# A nanobody against a RelE/StbE family toxin

## The starting design and its site

The starting design was a nanobody (VHH) that sat against a largely helical face of its target, a RelE/StbE family mRNA interferase toxin from a type II toxin-antitoxin system of Hyphomicrobiales. All structures and binding effects described here were computed, not measured.

Target sequence: MKALRLATQFKKDLRLMQSRGLRIAKLEAIVGKLRDGLPLSPIDDDHPLKGPWQSYRCCHVQGDWVLIYKITPDEVLLARTGAHADIFE

Starting nanobody: QVQLVESGGGVVQPGRSLRLSCAASGFTSNNFTMGWYRQAPGKQRELVARIYMFGDFTNYADSVKGRFTISRDNSKNTMYLQMNSLKPEDTAVYYCAAYQYRRGGGIKYHWGQGTQVTVSS

A model of the two together, with the target as the first chain:
Amino acid sequence: MKALRLATQFKKDLRLMQSRGLRIAKLEAIVGKLRDGLPLSPIDDDHPLKGPWQSYRCCHVQGDWVLIYKITPDEVLLARTGAHADIFE
Amino acid sequence: QVQLVESGGGVVQPGRSLRLSCAASGFTSNNFTMGWYRQAPGKQRELVARIYMFGDFTNYADSVKGRFTISRDNSKNTMYLQMNSLKPEDTAVYYCAAYQYRRGGGIKYHWGQGTQVTVSS
């Protein structure tokens, strides 16, 4: 199981999503799969990012709630989470 | 292999406090989602408190909110439950749990053996 690294902004993002009533358990399930090298389901719409997010990936936690992350051999880095529009504008 | 060992249970009077500990071993990485569950006689096991893999993020059952505090010391691989203002309704066997995601999907729960907490006058 890969180690977990949390960006400072990711923690701020997650507190905001929690305050909006979104369930942390949904994010936990996806990150658990990533840490164990398991594939995400097609409904998670996992895909690579380009431009300033080169080498990062994006997947959908629920609805427009996305996770921006990066996987290395030893770690899963969680960079951002939140509504798609809030992250990419 | 994952092992969880609880301690700190006992018999206390209403209004007093107890601190439960759960020592974890056999994990190969940092930061696991862990939790405390309890089961009273004749009832189903219920979530009391959870601490997520995301650092200080937690969730509490409504019946313990404001009275119980879950915490974790990652340097010792130990989770705690500080239980204040105990009530007779808190009487139960308390279980430490940790979550592991399986390669074939789903979640494997690792459980401790439980520790008895009895609150009576």

Residues are numbered sequentially along each chain, not by an antibody scheme.

All three binding loops reached the toxin. In CDR2, Phe54 lay among target Phe10, Leu14, Ile24, Leu27, Glu28, Val31 and Leu78, a mostly hydrophobic pocket, flanked by the nanobody's Tyr52, Met53 and Phe57. In CDR1, Ser29, Asn30 and Asn31 hydrogen-bonded to target Arg35, and Thr33 to target Glu28. In CDR3, Tyr101 covered target Glu28, Ala29 and Gly32, while Arg103 met target Leu38.

Each round mutated the baseline, meaning the best design so far, and was compared with it.

## The CDR3 edge and the flanks of the pocket

Round 1 tried Arg103→Lys in CDR3, which left predicted binding about the same. Lysine rested against target Leu38 as arginine had, suggesting that either long, positive side chain could serve. The starting design remained the baseline.

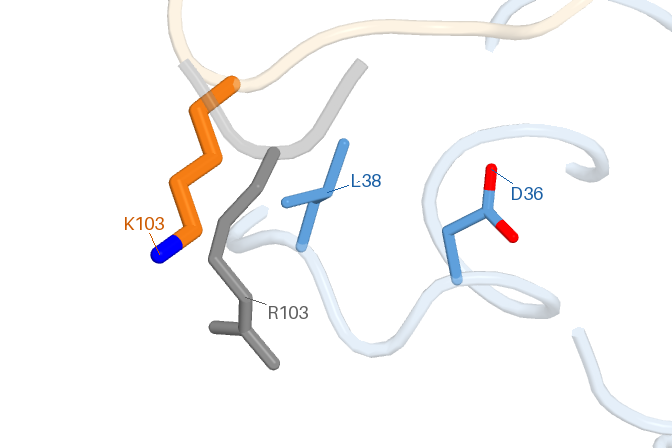
Arg103→Lys beside target Asp36 and Leu38, with the old side chain in gray, the new one in orange and target residues in blue. The close-ups each come from a single predicted structure, whose polar contacts are dashed; the text follows the consensus of the predictions, so the two can differ.

In round 2, Met53→Ile + Phe57→Leu in CDR2 was predicted to strengthen binding. Ile53 kept methionine's contact with target Leu4 but gave up Val31. Leu57 retained target Leu14, Arg15 and Ile24 and added Gln18, which also gained a backbone hydrogen bond with nanobody Thr58. The CDR1 bonds to target Arg35 gave way to a new hydrogen bond from Asn31. The branched side chains may have seated the loop better, though neither mutation was tested alone. Both were carried forward.

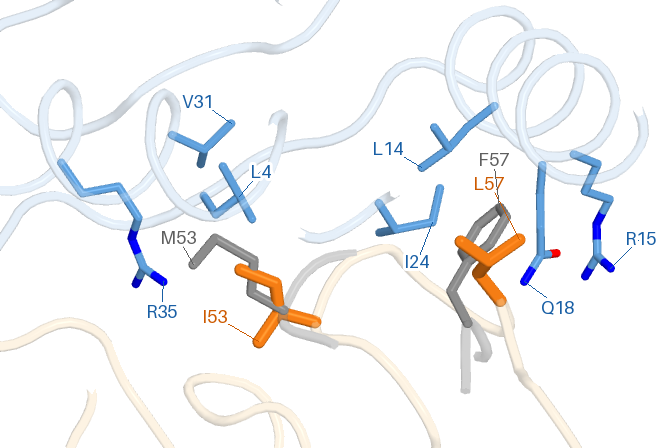
Met53→Ile + Phe57→Leu with target Leu4, Leu14, Arg15, Gln18, Ile24 and Val31.

## CDR1 and the tip of CDR2

Round 3 combined Asn31→Gln + Leu57→Ser and gave a large predicted loss. Asn31 had bonded to target Arg35, and Leu57 had covered the patch around target Leu14 and Ile24. The variant could not be placed reliably on the toxin. Small, polar serine would probably cover that patch poorly, but the longer glutamine may also have contributed.

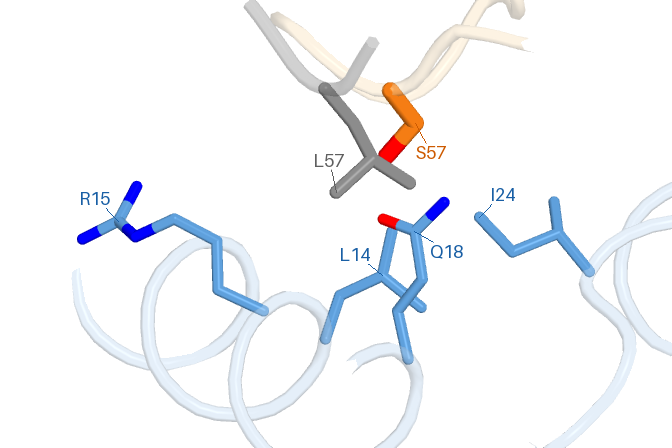
Leu57→Ser near target Leu14, Arg15, Gln18 and Ile24.

Asn31→Gln + Phe54→Tyr, in round 4, was predicted to weaken binding sharply. In the baseline, Phe54 filled its pocket and also reached target Leu4 and Leu6; the variant had no dependable binding geometry. Tyrosine adds a hydroxyl that is costly to bury without a partner, a plausible cause that cannot be separated from the change facing target Arg35.

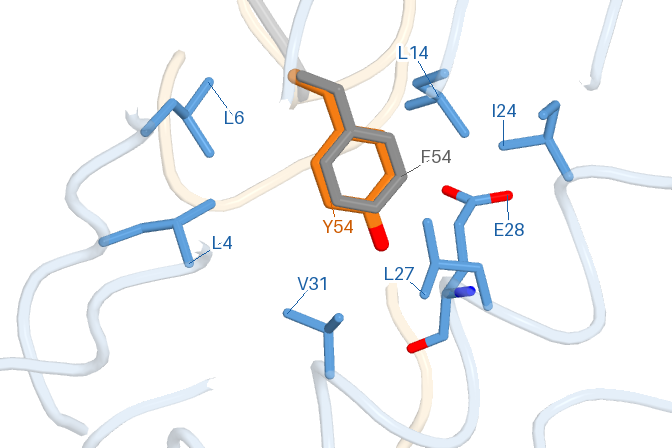
Phe54→Tyr among target Leu4, Leu6, Leu14, Ile24, Leu27, Glu28 and Val31.

Round 5 made the single CDR2 mutation Asp56→Gln, and predicted binding fell steeply. Asp56 had only grazed target Arg15, yet the variant's placement became uncertain, so direct contacts explain little. Aspartate may have supported the turn of the loop or offered a favorable charge near that arginine.

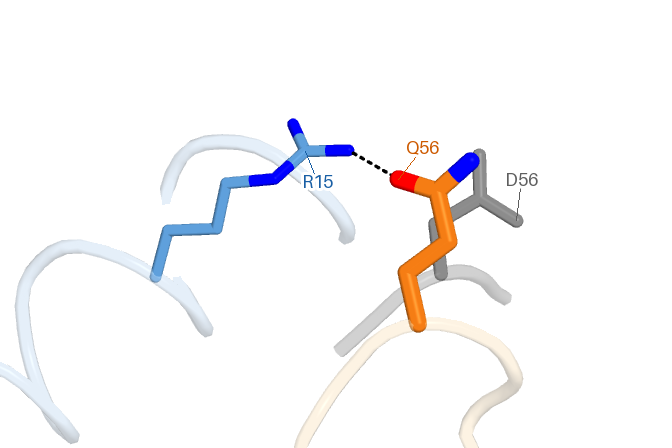
Asp56→Gln beside target Arg15.

For round 6, Asn31→Tyr + Phe54→Tyr brought another large predicted loss. No trustworthy complex emerged. A bulky ring replaced the small amide that had bonded to target Arg35, and the pocket was again offered a hydroxyl. Either could have been responsible, and the round 2 design stayed as the baseline.

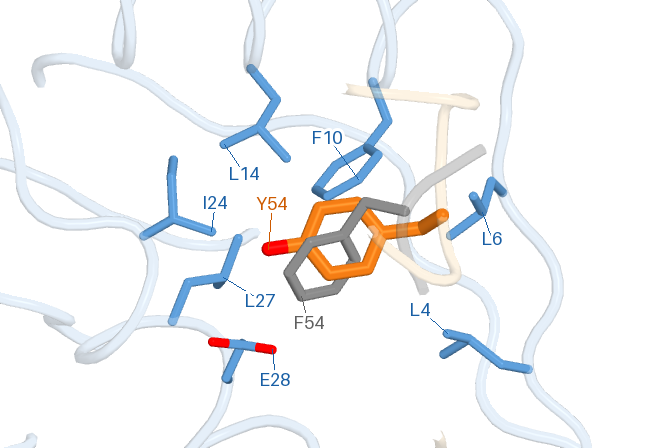
Phe54→Tyr, overlaid on the baseline's pose, among target Leu4, Leu6, Phe10, Leu14, Ile24, Leu27 and Glu28.

## Around target Gln18 and Glu28

Round 7 paired Thr58→Leu + Gln100→Trp, which was predicted to diminish binding greatly. Leu58 preserved the backbone hydrogen bond to target Gln18, while Trp100 in CDR3 lost glutamine's faint contact with target Met1. Nanobody Asn31 and Ile53 gained contacts with target Arg35 and Glu28, respectively, but nanobody Tyr99 no longer lay against Glu28. These mixed shifts do not readily explain so large a loss.

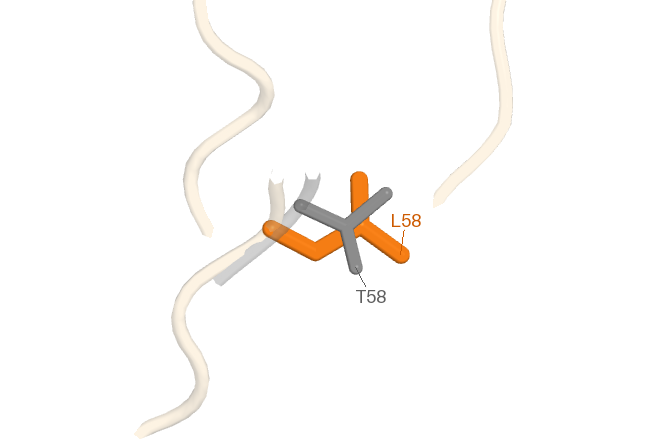
Thr58→Leu, with no target residue near enough to be shown.

Tyr101→Lys in CDR3 produced a predicted loss in round 8. Lysine touched target Glu28 and Ala29, just as tyrosine had, but formed no salt bridge with the glutamate. The contacts leave the cause open; a flexible chain may have been costly to hold still without such a reward.

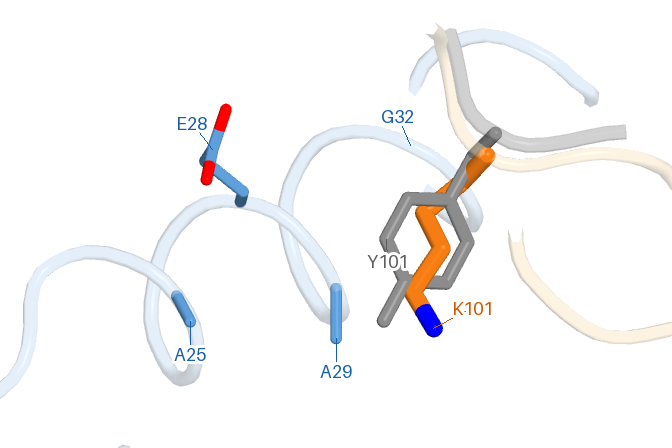
Tyr101→Lys facing target Ala25, Glu28, Ala29 and Gly32.

In round 9, Tyr52→Leu + Gln100→Gly was predicted to weaken binding severely. The ring of Tyr52 had leaned on target Ile24 and Glu28, whereas Gln100 had only brushed target Met1. The variant found no convincing position. Loss of the broad aromatic surface, extra flexibility from glycine in CDR3, or both could account for this.

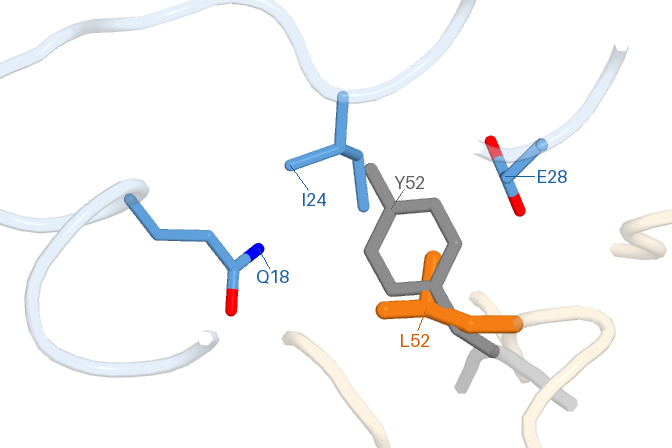
Tyr52→Leu near target Gln18, Ile24 and Glu28.

## Along the strand bearing target Leu4 and Leu6

Round 10 introduced Ile53→Arg in CDR2, with a large predicted loss. Isoleucine had made a nonpolar contact with target Leu4, and with arginine the complex could not be modelled reliably. Since methionine and isoleucine were both accommodated, the site probably prefers a hydrophobic side chain to a long, charged one.

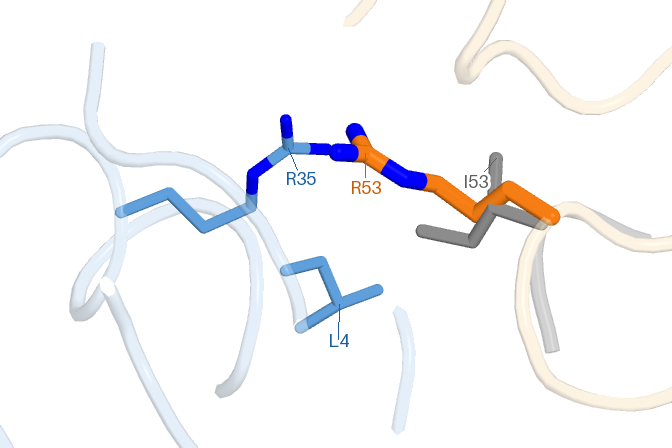
Ile53→Arg, superimposed on the baseline's pose, with target Leu4 and Arg35.

With Gly55→His + Asp56→Glu in round 11, predicted binding was greatly diminished. The original residues had made only glancing contact with target Leu6 and Arg15, respectively, and the variant's orientation was unresolved. Keeping the negative charge was not enough in this pair. Together with round 5, this suggests that the CDR2 turn depends on glycine's backbone freedom, aspartate's short side chain, or both.

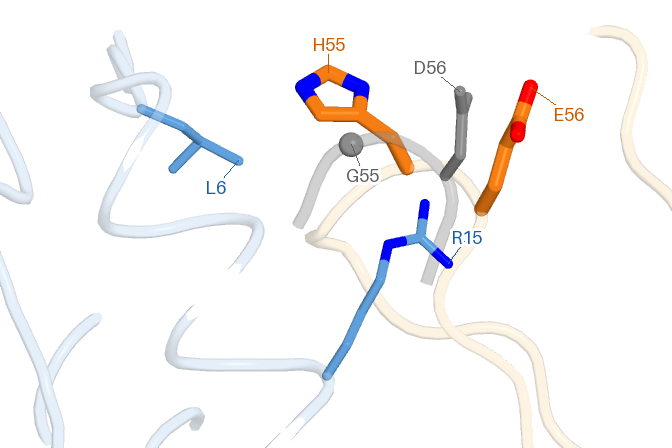
Gly55→His + Asp56→Glu beside target Leu6 and Arg15.

Round 12 tested Asn31→Tyr + Phe54→Arg, and the predicted loss was again large. No credible bound arrangement remained. Placing a charge in the hydrophobic pocket was a likely penalty, although the mutations also removed the asparagine that had bonded to target Arg35. The baseline was still the round 2 design.

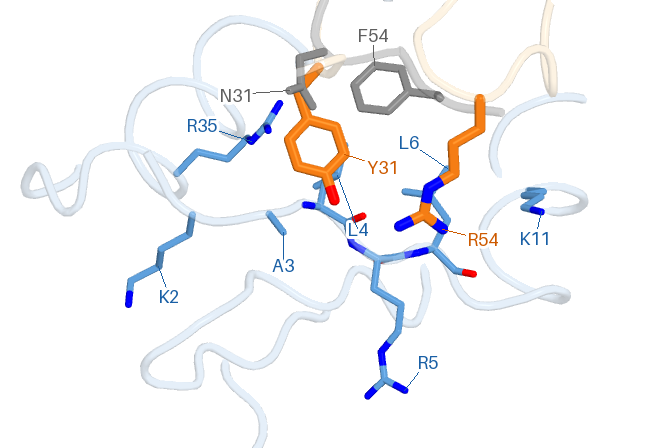
Asn31→Tyr + Phe54→Arg, laid over the baseline's pose, with target residues including Leu4, Leu6, Lys11 and Arg35.

## CDR3 and the helix from target Glu28 to Asp36

Gln100→Ser + Lys108→Glu made little difference to predicted binding in round 13. Serine dropped the marginal contact with target Met1, and neither residue at nanobody position 108 engaged the toxin consistently. That may be why even a charge reversal was tolerated. Neither mutation was kept.

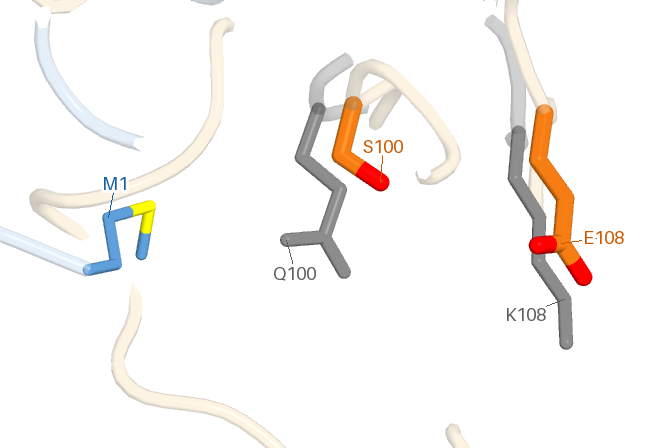
Gln100→Ser + Lys108→Glu with target Met1.

Round 14 tried Tyr101→Val, which was predicted to boost binding. Valine kept the contact with target Glu28 and gave up Ala29. Its neighbors did more: Gln100 and Arg102 settled against target Met1, and Arg102 formed a salt bridge with target Asp36. A compact, β-branched residue may have let CDR3 sit in a way that tyrosine and lysine did not. Val101 joined the baseline.

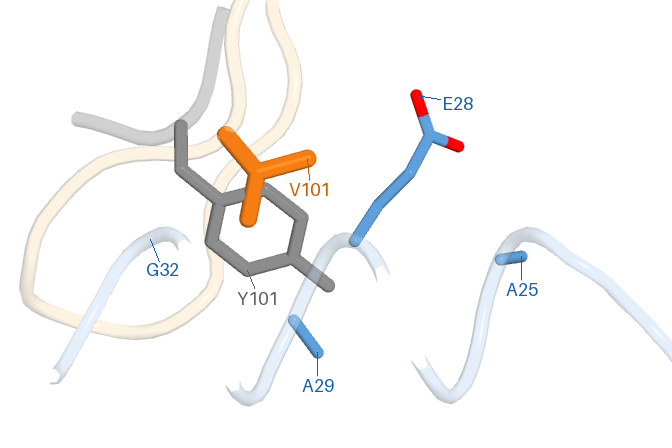
Tyr101→Val facing target Ala25, Glu28, Ala29 and Gly32.

In round 15, Leu57→Asp + Arg102→Ser led to a heavy predicted loss. The pair put a charge where leucine had covered target Leu14 and Ile24, and removed the arginine that paired with target Asp36. Both changes were plausibly harmful, but the modelled complex was too uncertain to show new contacts.

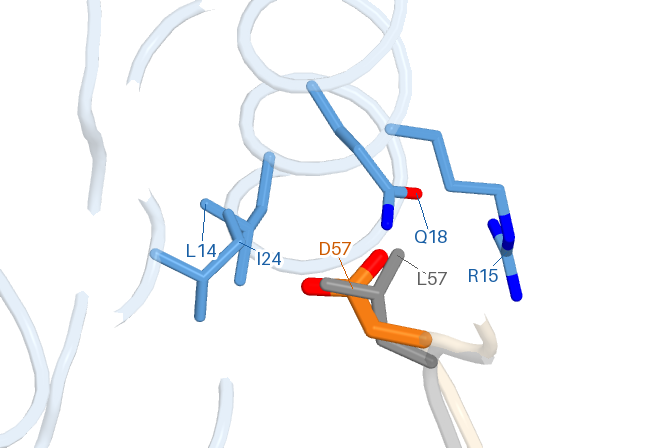
Leu57→Asp, overlaid on the baseline's pose, near target Leu14, Arg15, Gln18 and Ile24.

Round 16 brought Tyr99→Lys + Gln100→Phe, predicted to weaken binding substantially. Tyr99 had both hydrogen-bonded to target Glu28 and rested against it; lysine made a salt bridge instead. Phe100 lost the contact with target Met1. Further along, Arg102 lost its packing with target Met1 and its salt bridge to Asp36, and Arg103 lost a backbone hydrogen bond to that same aspartate. The new ion pair apparently could not repay the wider disturbance, and the baseline stood.

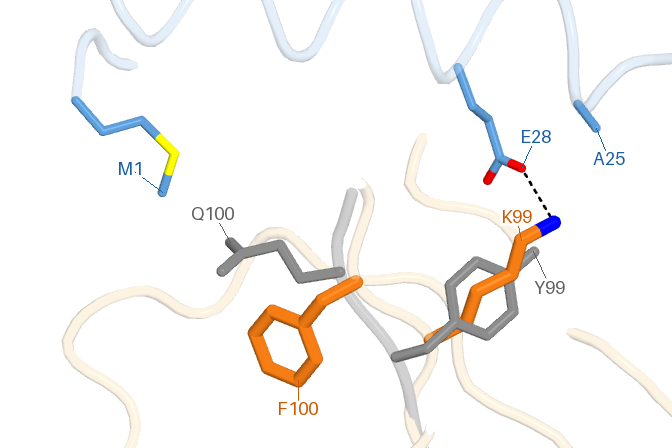
Tyr99→Lys + Gln100→Phe with target Met1, Ala25 and Glu28.

Asn31→Asp + Arg103→Gly gave a predicted gain in round 17. In CDR1, aspartate turned the hydrogen bond with target Arg35 into a salt bridge without adding bulk. Gly103 kept the backbone hydrogen bond to target Asp36 and added one between its main chain and that of target Gly32, perhaps because glycine allowed a closer approach. Their separate shares are unknown, and both entered the baseline.

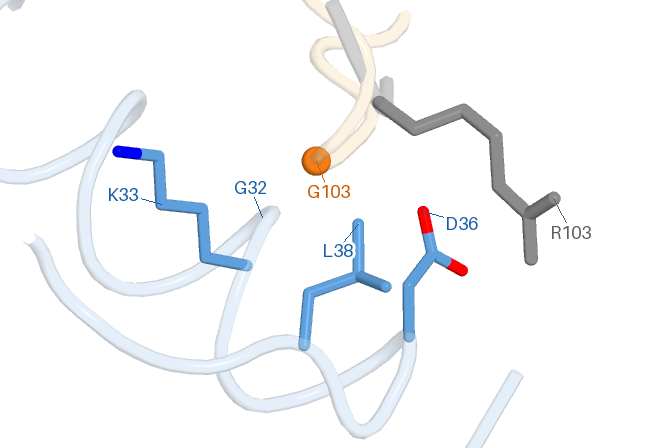
Arg103→Gly beside target Gly32, Lys33, Asp36 and Leu38.

In round 18, Val101→Met + Arg102→Gly was predicted to diminish binding strongly. Met101 kept target Glu28, reached Val31 and made a backbone hydrogen bond to Arg35, while nanobody Gly105 gained one to target Asp36. However, Gly102 only skimmed the surface, without arginine's salt bridge. Also lost were the bonds from Thr33 to target Glu28 and from Gly103 to target Gly32, and the contact of Phe54 with target Leu4. These losses seem to have outweighed the additions, and the pair was not kept.

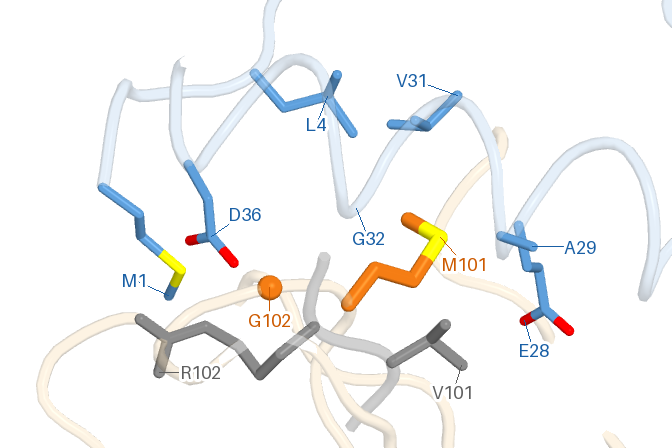
Val101→Met + Arg102→Gly with target residues including Met1, Leu4, Glu28, Val31, Gly32 and Asp36.

## The whole interface

The best design overall came from round 17 and carried Asn31→Asp + Met53→Ile + Phe57→Leu + Tyr101→Val + Arg103→Gly. It showed a large predicted gain over the start, and its interface was modelled with confidence.

Final nanobody: QVQLVESGGGVVQPGRSLRLSCAASGFTSNDFTMGWYRQAPGKQRELVARIYIFGDLTNYADSVKGRFTISRDNSKNTMYLQMNSLKPEDTAVYYCAAYQVRGGGGIKYHWGQGTQVTVSS

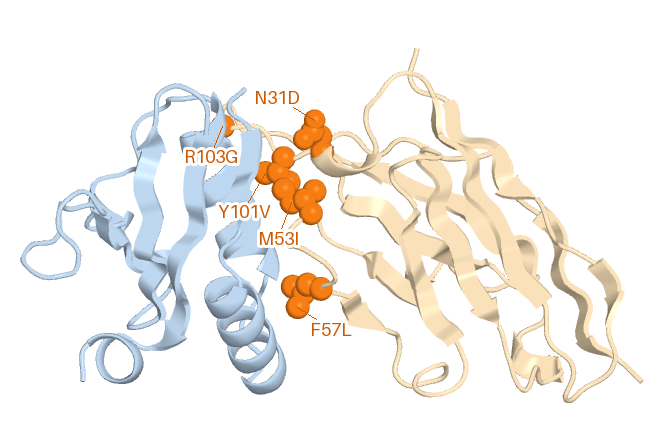
The final complex, with the target in pale blue, the nanobody in pale orange and side chains that differ from the start as orange spheres.

The predictions favor a hydrophobic CDR2 at the center of the interface: Phe54 in the pocket, Tyr52 over target Ile24 and Glu28, and branched nonpolar residues at positions 53 and 57, facing target Leu4 and Leu14. They also favor keeping the nanobody's Asp56, and possibly Gly55, despite their slight contacts.

Around this center, they favor polar partners matched to the target helix. Asp31 pairs with target Arg35, Thr33 and Tyr99 with target Glu28, and Arg102 with target Asp36. In CDR3, a compact Val101 appears to help its neighbors engage, and Gly103 offers its backbone to target Gly32.

The predictions disfavor arginine at nanobody position 53, glutamine at 56 and lysine at 101. Less certainly, because the mutations came in pairs, they argue against polar or charged groups at 54 and 57, larger residues at 31, aromatic residues at 100, and replacing Tyr52, Tyr99 or Arg102. New contacts were no guarantee of a predicted gain, especially when established ones were lost elsewhere in the loops.